Interviewer: The target is competence protein ComEA from Psychrobacter: MLSHPVLAAPCFDNAQSAYNYLLTQEAAQSQVRTQTSININRATEAQLVALDGVGSSKAQAIILYREMFGGFKSVDELTKVKGIGAKTVEKNRRRLSVQD

The starting nanobody is: EVQLVESGGGLVQPGGSLTLSCAASGFTGSKHYEAWYRQAPGKKRELVAYILTDGDTYYMDSVKGRFTISRDNAKNSVYLQMNSLRAEDTAVYYCAKYDSSGSYYSRGGPEYWGQGTLVTVSS

Predicted starting complex, target first:
Amino acid sequence: MLSHPVLAAPCFDNAQSAYNYLLTQEAAQSQVRTQTSININRATEAQLVALDGVGSSKAQAIILYREMFGGFKSVDELTKVKGIGAKTVEKNRRRLSVQD
Amino acid sequence: EVQLVESGGGLVQPGGSLTLSCAASGFTGSKHYEAWYRQAPGKKRELVAYILTDGDTYYMDSVKGRFTISRDNAKNSVYLQMNSLRAEDTAVYYCAKYDSSGSYYSRGGPEYWGQGTLVTVSS
């Protein structure tokens, strides 16, 4: 059973094309969220070591800071963690958040 | 089975010293880092000191300069050297280990805890 053709504008000429368009939009949306969302209040050590200039020791320090103080209020608070300076925060800023 | 066993607590006069020990067994393959916590009666448990996998250390402000955390990998042990003890240091001291893979579900604190050792600082 082919349910064709007609969709509203934009002009898709069949349901399969409209469906593929929607799938592409959902994939692009998901990928953008993934690229911008290392939440420093929830990230694992494995996720944190993916940041530029953050090795295992610094990742552990981030985790312990958030445990001790109940989390980070902003990305800039990372500079309160021993061994993390403003340069490290700026290198990673586009990939960091404190909320999902 | 993973176990952490604290020892070395006791009664000590103000200005005195104690060394706490934490012997670990049953750990396999995972990277872990260690901490000492303490809890005084009626108070919230607080992080006292920690030592990271690379050996870096951190101390809460009230114990900095008086307490030293150290690790002996050959003995699978972590120590807390406590000098210049004060009445406010009276608490049950716990050693703890964090899983280095740390996940959202383990965010509620260390994965492994000992049973605690009591330190009493009193005249």

Designer: All structures and outcomes here are computed predictions, not measurements.

Interviewer: Numbering each chain sequentially, what does the binder substitution E111L do in the first round?

Designer: Predicted binding is about the same. In CDR3, Glu111 has no steady target contact, and leucine only grazes the target's Glu67. The pose shifts and trades contacts: for example, binder Tyr98 leaves target Leu64 for Ile63 and Glu67. The start remains the working design.

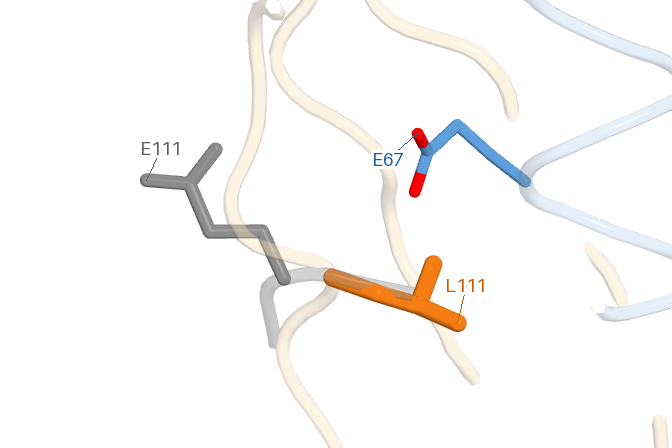
E111L near target Glu67, old binder overlaid on the new pose, with the old side chain gray, the new orange and target residues blue. Here and below, any dashes link polar atoms that lie close in one sampled model; only those that persist from model to model count as bonds in the text.

Interviewer: What about S106D/P110S?

Designer: Predicted stability hardly changes, so neither is kept. The pose moves, but neither CDR3 position holds a steady contact with the target before or after.

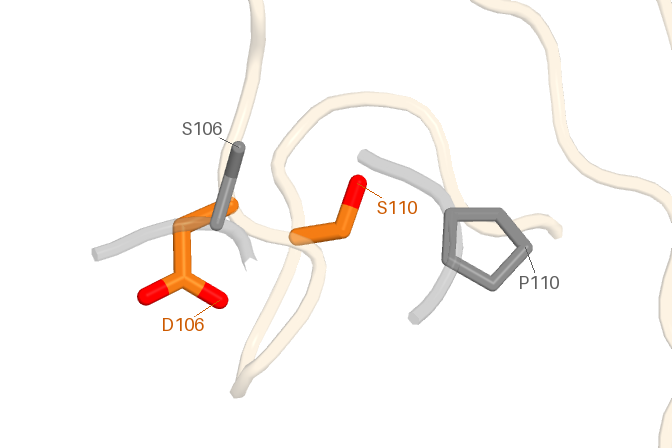
S106D/P110S, with no target residue close enough to draw.

Interviewer: And L52I, in CDR2?

Designer: It is predicted to bind about equally well. Leu52 rests against target Gln60 and Ala61, while isoleucine keeps only Ala61. In the shifted pose, binder Tyr50 gains a hydrogen bond to the Ala61 backbone and binder Arg107 loses target Asn41, changes that may offset each other. Leucine stays.

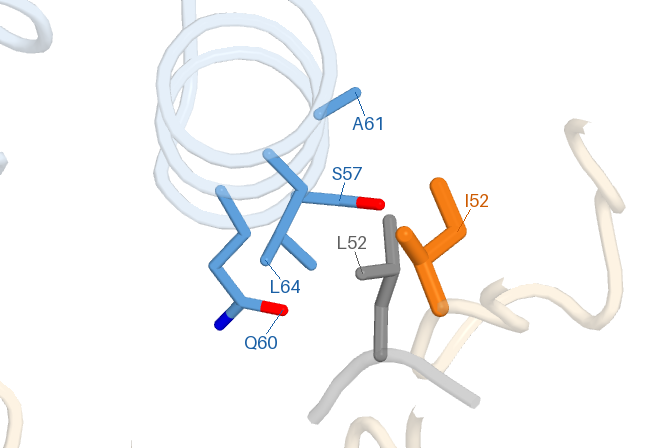
L52I with target Ser57, Gln60, Ala61 and Leu64.

Interviewer: How does S101F/R107D fare?

Designer: Predicted binding is level, and the pair is dropped. The new Phe101 gives CDR3 a contact with target Ser56 that serine lacks. Asp107 removes a positive charge near target Arg66, but gives up arginine's packing and hydrogen bond with target Asn41.

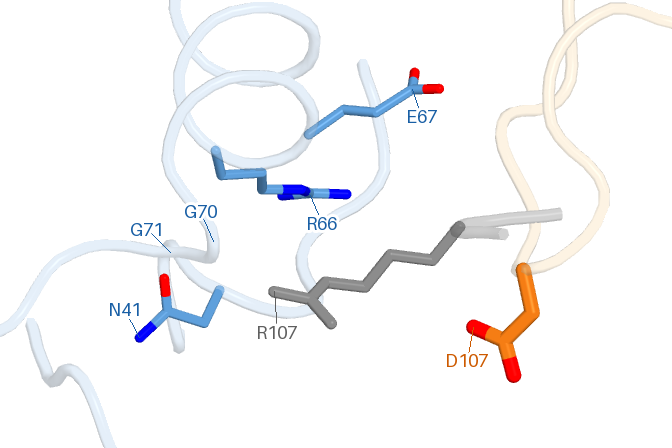
R107D with target Asn41, Arg66, Glu67, Gly70 and Gly71.

Interviewer: What happens when Y104F removes a hydroxyl?

Designer: The modelled complex is about as stable as before. This CDR3 ring changes partners from target Arg42 to the nonpolar Ile63, while binder Arg107 again lets go of target Asn41. The working design keeps tyrosine.

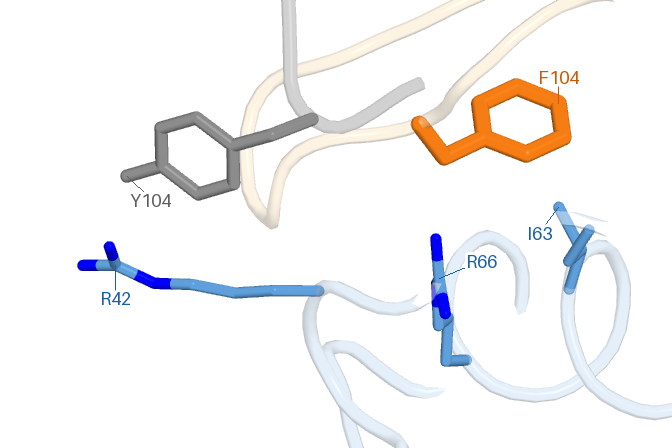
Y104F with target Arg42, Ile63 and Arg66.

Interviewer: And S100P/S103G?

Designer: It makes little difference to predicted binding, so both CDR3 serines stay. Ser100 brushes target Glu45 and Gln60, and Ser103 brushes Thr44; afterwards only the touch on Gln60 remains. As the pose shifts, target Ser57 loses a hydrogen bond with binder Asp54, and its backbone gains one from binder Tyr33.

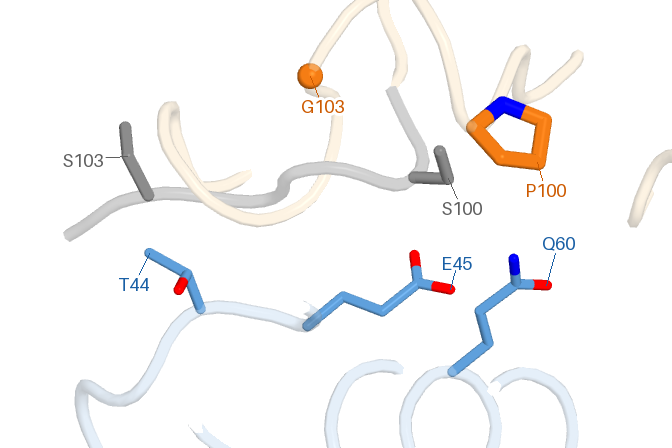
S100P/S103G with target Thr44, Glu45 and Gln60.

Interviewer: What does L52F/G108H do?

Designer: It is predicted to bind worse and is set aside. The variant cannot be placed reliably, so its contacts are unknown. Phenylalanine may be too bulky for leucine's spot against target Gln60 and Ala61, but replacing Gly108, which has no steady contact, could also disturb CDR3.

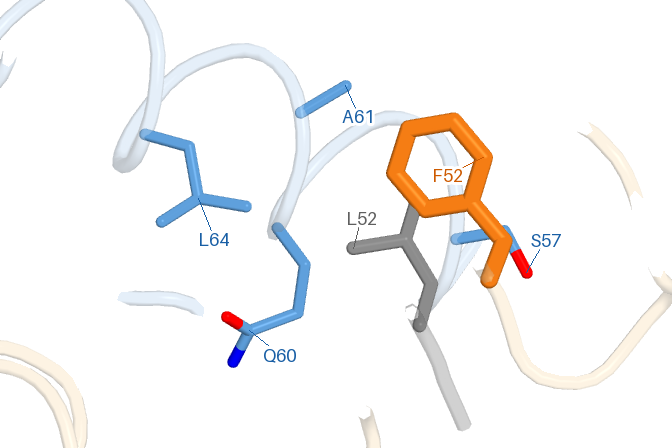
L52F with target Ser57, Gln60, Ala61 and Leu64.

Interviewer: And K31T, in CDR1?

Designer: Predicted stability is essentially unchanged. Lys31 only skims target Ser56, and threonine has no steady partner, suggesting a peripheral position. The start is still the working design.

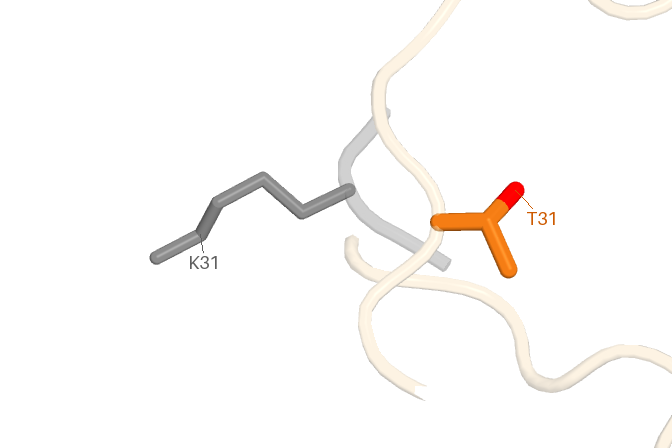
K31T, old binder overlaid on the new pose, with no target residue close enough to draw.

Interviewer: What comes of combining S106D/E111L?

Designer: The pair is predicted to bind far better and becomes the working design. Neither old residue has a steady contact, whereas Asp106 lightly touches target Thr44 and Leu111 packs against target Glu67. The pose shifts, bringing binder Tyr50 onto target Ala61 and moving binder Tyr98 from target Leu64 to Ile63.

Leucine can plausibly lie along the carbon stem of Glu67, where another glutamate would be repelled. Yet E111L alone is neutral, as is S106D alongside P110S, so the gain seems to need the combination.

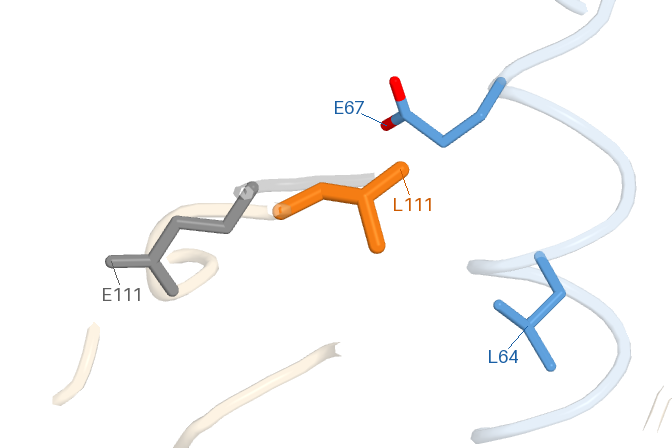
E111L with target Leu64 and Glu67, old binder overlaid on the new pose.

Interviewer: What does R107D do on that background?

Designer: It is predicted to stabilize the complex, and joins the working design. Arg107 grazes target Arg42 and Thr44, while aspartate grazes only Arg42. A negative charge probably suits that positive neighbour better. The earlier neutral result with S101F may differ because arginine has a hydrogen bond to lose in that pose.

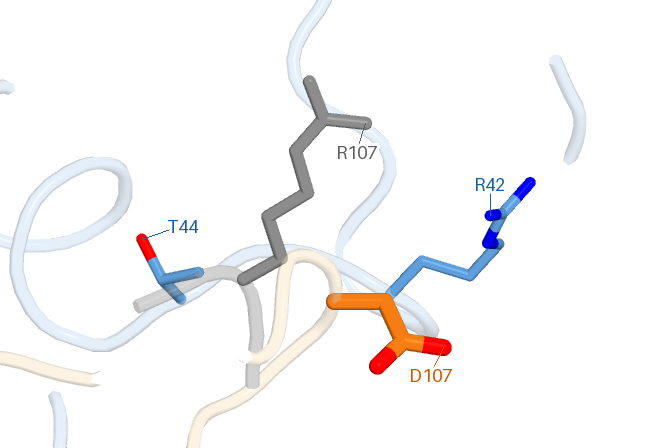
R107D with target Arg42 and Thr44.

Interviewer: How about A35F/G108Q?

Designer: That is predicted to destabilize the complex greatly, with no dependable pose, and is not kept. Binder Ala35 sits against target Leu64, where a ring may not fit. Gly108 just reaches target Thr44 and may give CDR3 useful flexibility, so either substitution could be responsible.

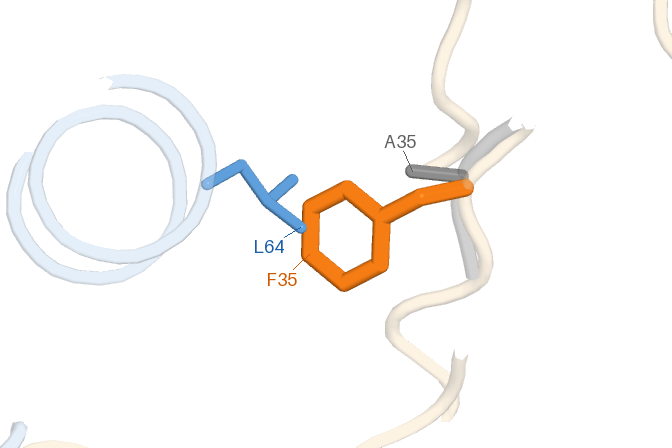
A35F with target Leu64, the variant overlaid on the earlier design's pose.

Interviewer: And D54N?

Designer: It is predicted to bind far worse, so aspartate stays in CDR2. Both residues hydrogen-bond to target Ser57, and the contacts do not explain the drop. The lost negative charge may matter.

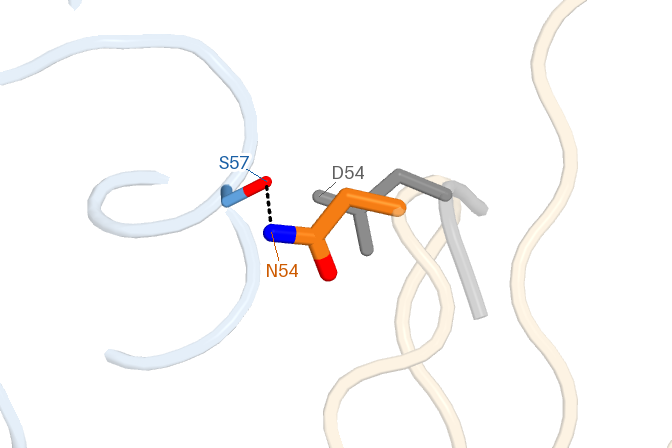
D54N with target Ser57.

Interviewer: What does the round with Y50V show?

Designer: A large predicted destabilization, so tyrosine stays. In CDR2, Tyr50 lies across Ala61 and Leu64 on a target helix. Valine yields no trustworthy pose; although nonpolar, it is probably too short to cover that patch.

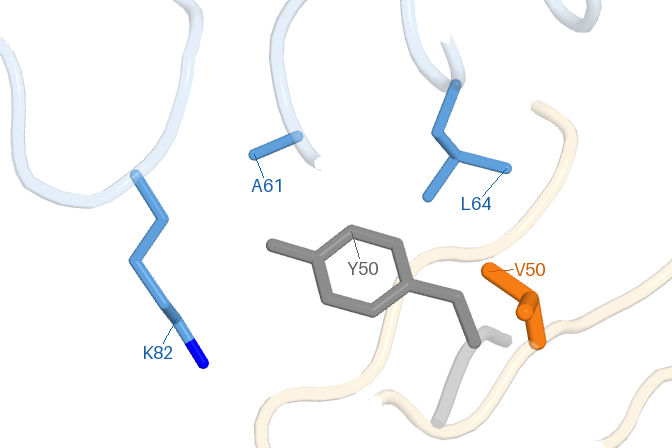
Y50V with target Ala61, Leu64 and Lys82.

Interviewer: What about two arginines, T53R/L111R?

Designer: They are predicted to bind far worse and are discarded. Binder Thr53 hydrogen-bonds to target Gln60 through both backbone and side chain, and Leu111 rests on target Glu67. Long, charged side chains could upset either fit, but the variant has no reliable placement and neither substitution is isolated.

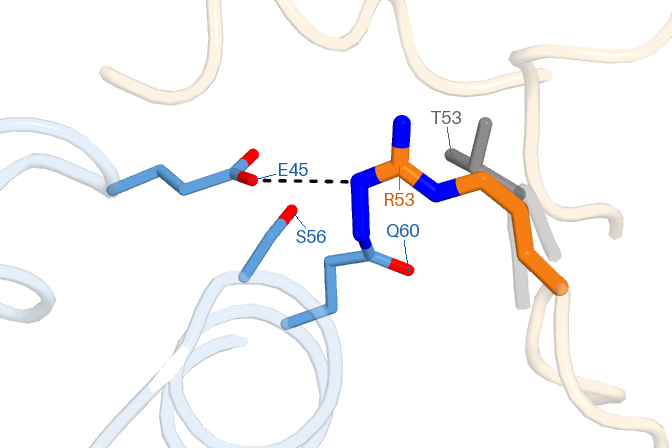
T53R with target Glu45, Ser56 and Gln60.

Interviewer: And Y33A, in CDR1?

Designer: The complex is predicted to be strongly destabilized, so Tyr33 stays. Its ring packs against target Gln60 and Leu64, whereas alanine offers only a backbone hydrogen bond to Gln60. The pose shifts, and binder framework residues Tyr37, Lys44 and Arg45 lose contacts with target Leu64, Phe69 and Glu67, respectively. New contacts form, including Tyr37 with Glu67, but apparently cannot compensate.

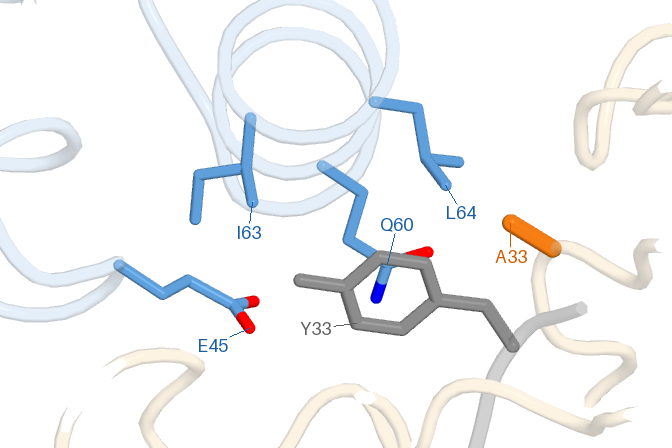
Y33A with target Glu45, Gln60, Ile63 and Leu64.

Interviewer: How does Y50R compare with the working design?

Designer: It is predicted to bind far worse, lacks a credible pose and is dropped. Arginine is long, but its charge probably suits target Ala61 and Leu64 poorly. Together with valine, it suggests that this patch favors a broad, uncharged ring.

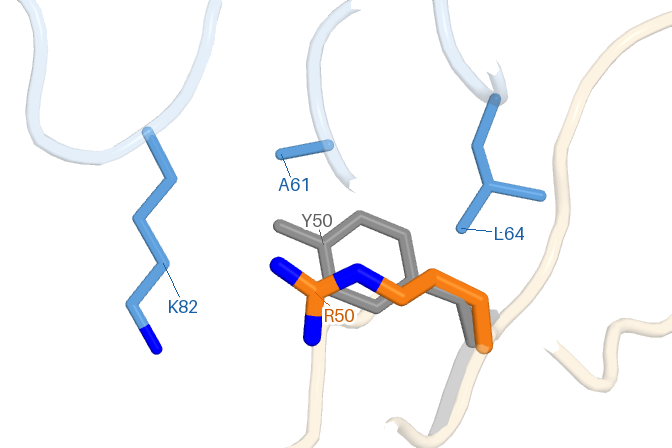
Y50R with target Ala61, Leu64 and Lys82, the variant overlaid on the earlier design's pose.

Interviewer: What about Y58F/S100Y?

Designer: Predicted binding is far worse, and neither carries forward. Binder Tyr58 only brushes target Lys82, as Ser100 does target Glu45. With the new pose uncertain, those light contacts explain little; the missing hydroxyl or the added bulk could be the cause.

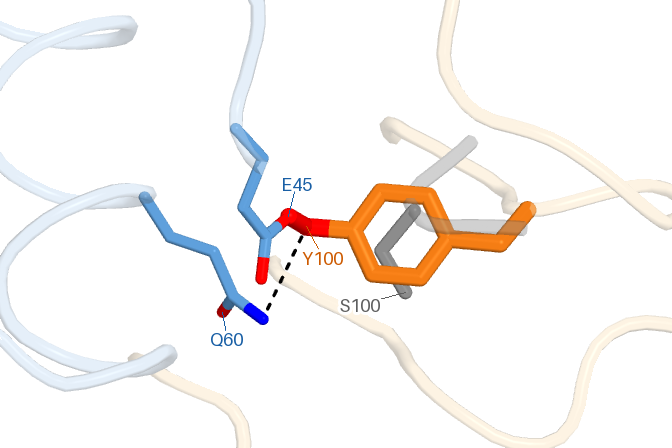
S100Y with target Glu45 and Gln60.

Interviewer: And Y98F/G109L, in CDR3?

Designer: The pair is predicted to destabilize the complex severely and is left out. Tyr98 by now only grazes target Ile63, while phenylalanine settles on Leu64. Leu109 adds a faint touch on target Glu67 that glycine lacks. Meanwhile, binder Lys44, Arg45 and Tyr50 lose contacts with target Phe69, Glu67 and Ala61, respectively.

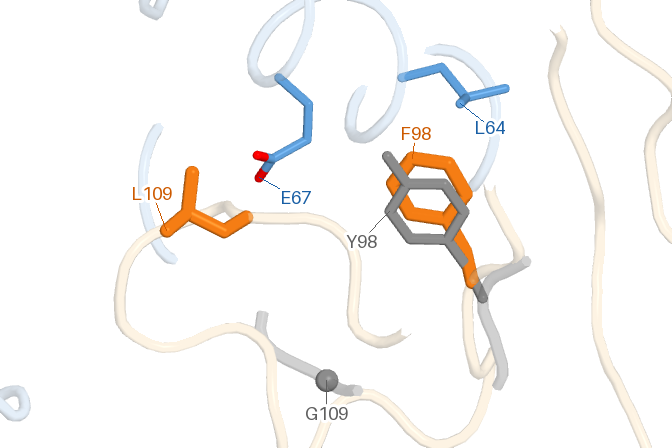
Y98F/G109L with target Leu64 and Glu67, old binder overlaid on the new pose.

Interviewer: What does Y98F do alone?

Designer: It too is predicted to bind far worse, so the loss does not require G109L. The ring again moves from target Ile63 to Leu64, and the shifted pose costs binder Tyr37, Lys44 and Arg45 the same contacts as with Y33A. The hydroxyl may favor an orientation that keeps the framework engaged. Tyrosine stays.

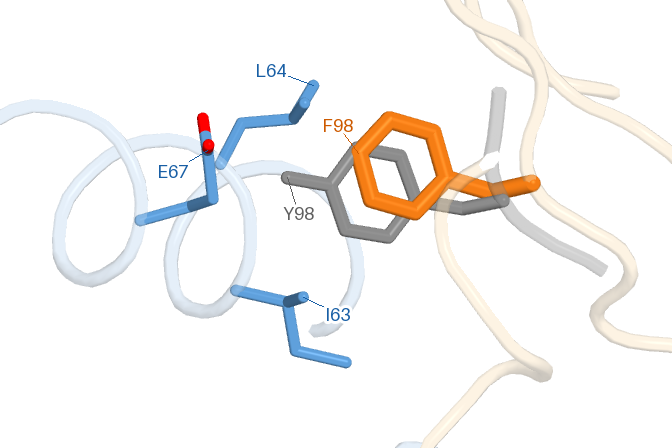
Y98F with target Ile63, Leu64 and Glu67.

Interviewer: Which design ranks highest overall?

Designer: The one carrying S106D/R107D/E111L. It is predicted to bind far better than the start, with moderate confidence in the modelled interface. Its sequence is: EVQLVESGGGLVQPGGSLTLSCAASGFTGSKHYEAWYRQAPGKKRELVAYILTDGDTYYMDSVKGRFTISRDNAKNSVYLQMNSLRAEDTAVYYCAKYDSSGSYYDDGGPLYWGQGTLVTVSS

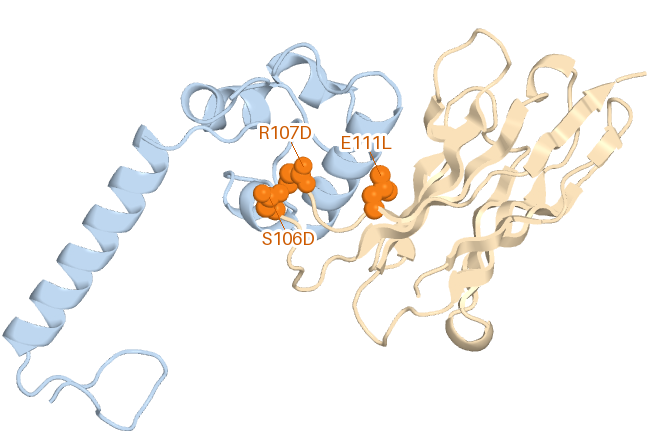
The whole final complex, target pale blue and binder pale orange, with the S106D/R107D/E111L side chains as orange spheres.

Interviewer: What does this target want from a binder?

Designer: The predictions favor covering the target helix around Gln60, Ala61 and Leu64 with the binder's aromatic Tyr33 and Tyr50, supported by a small Ala35 and an aliphatic residue at 52. Short polar side chains supply hydrogen bonds: Thr53 to target Gln60, and a charged Asp54 to target Ser57. Binder Asp56 forms a salt bridge with target Lys82, and the framework meets target Leu64, Glu67, Met68 and Phe69, though no substitution probes those binder positions.

In CDR3, they favor Leu111 against target Glu67 together with Asp106, an acidic residue at 107 near target Arg42, and tyrosine at 98. They argue against removing the rings at 33 or 50, the charge at 54 or the hydroxyl at 98. Extra bulk at binder positions 35, 52, 53, 100 and 108, arginine at 111 and phenylalanine at 58 also look risky, although that evidence comes only from paired substitutions.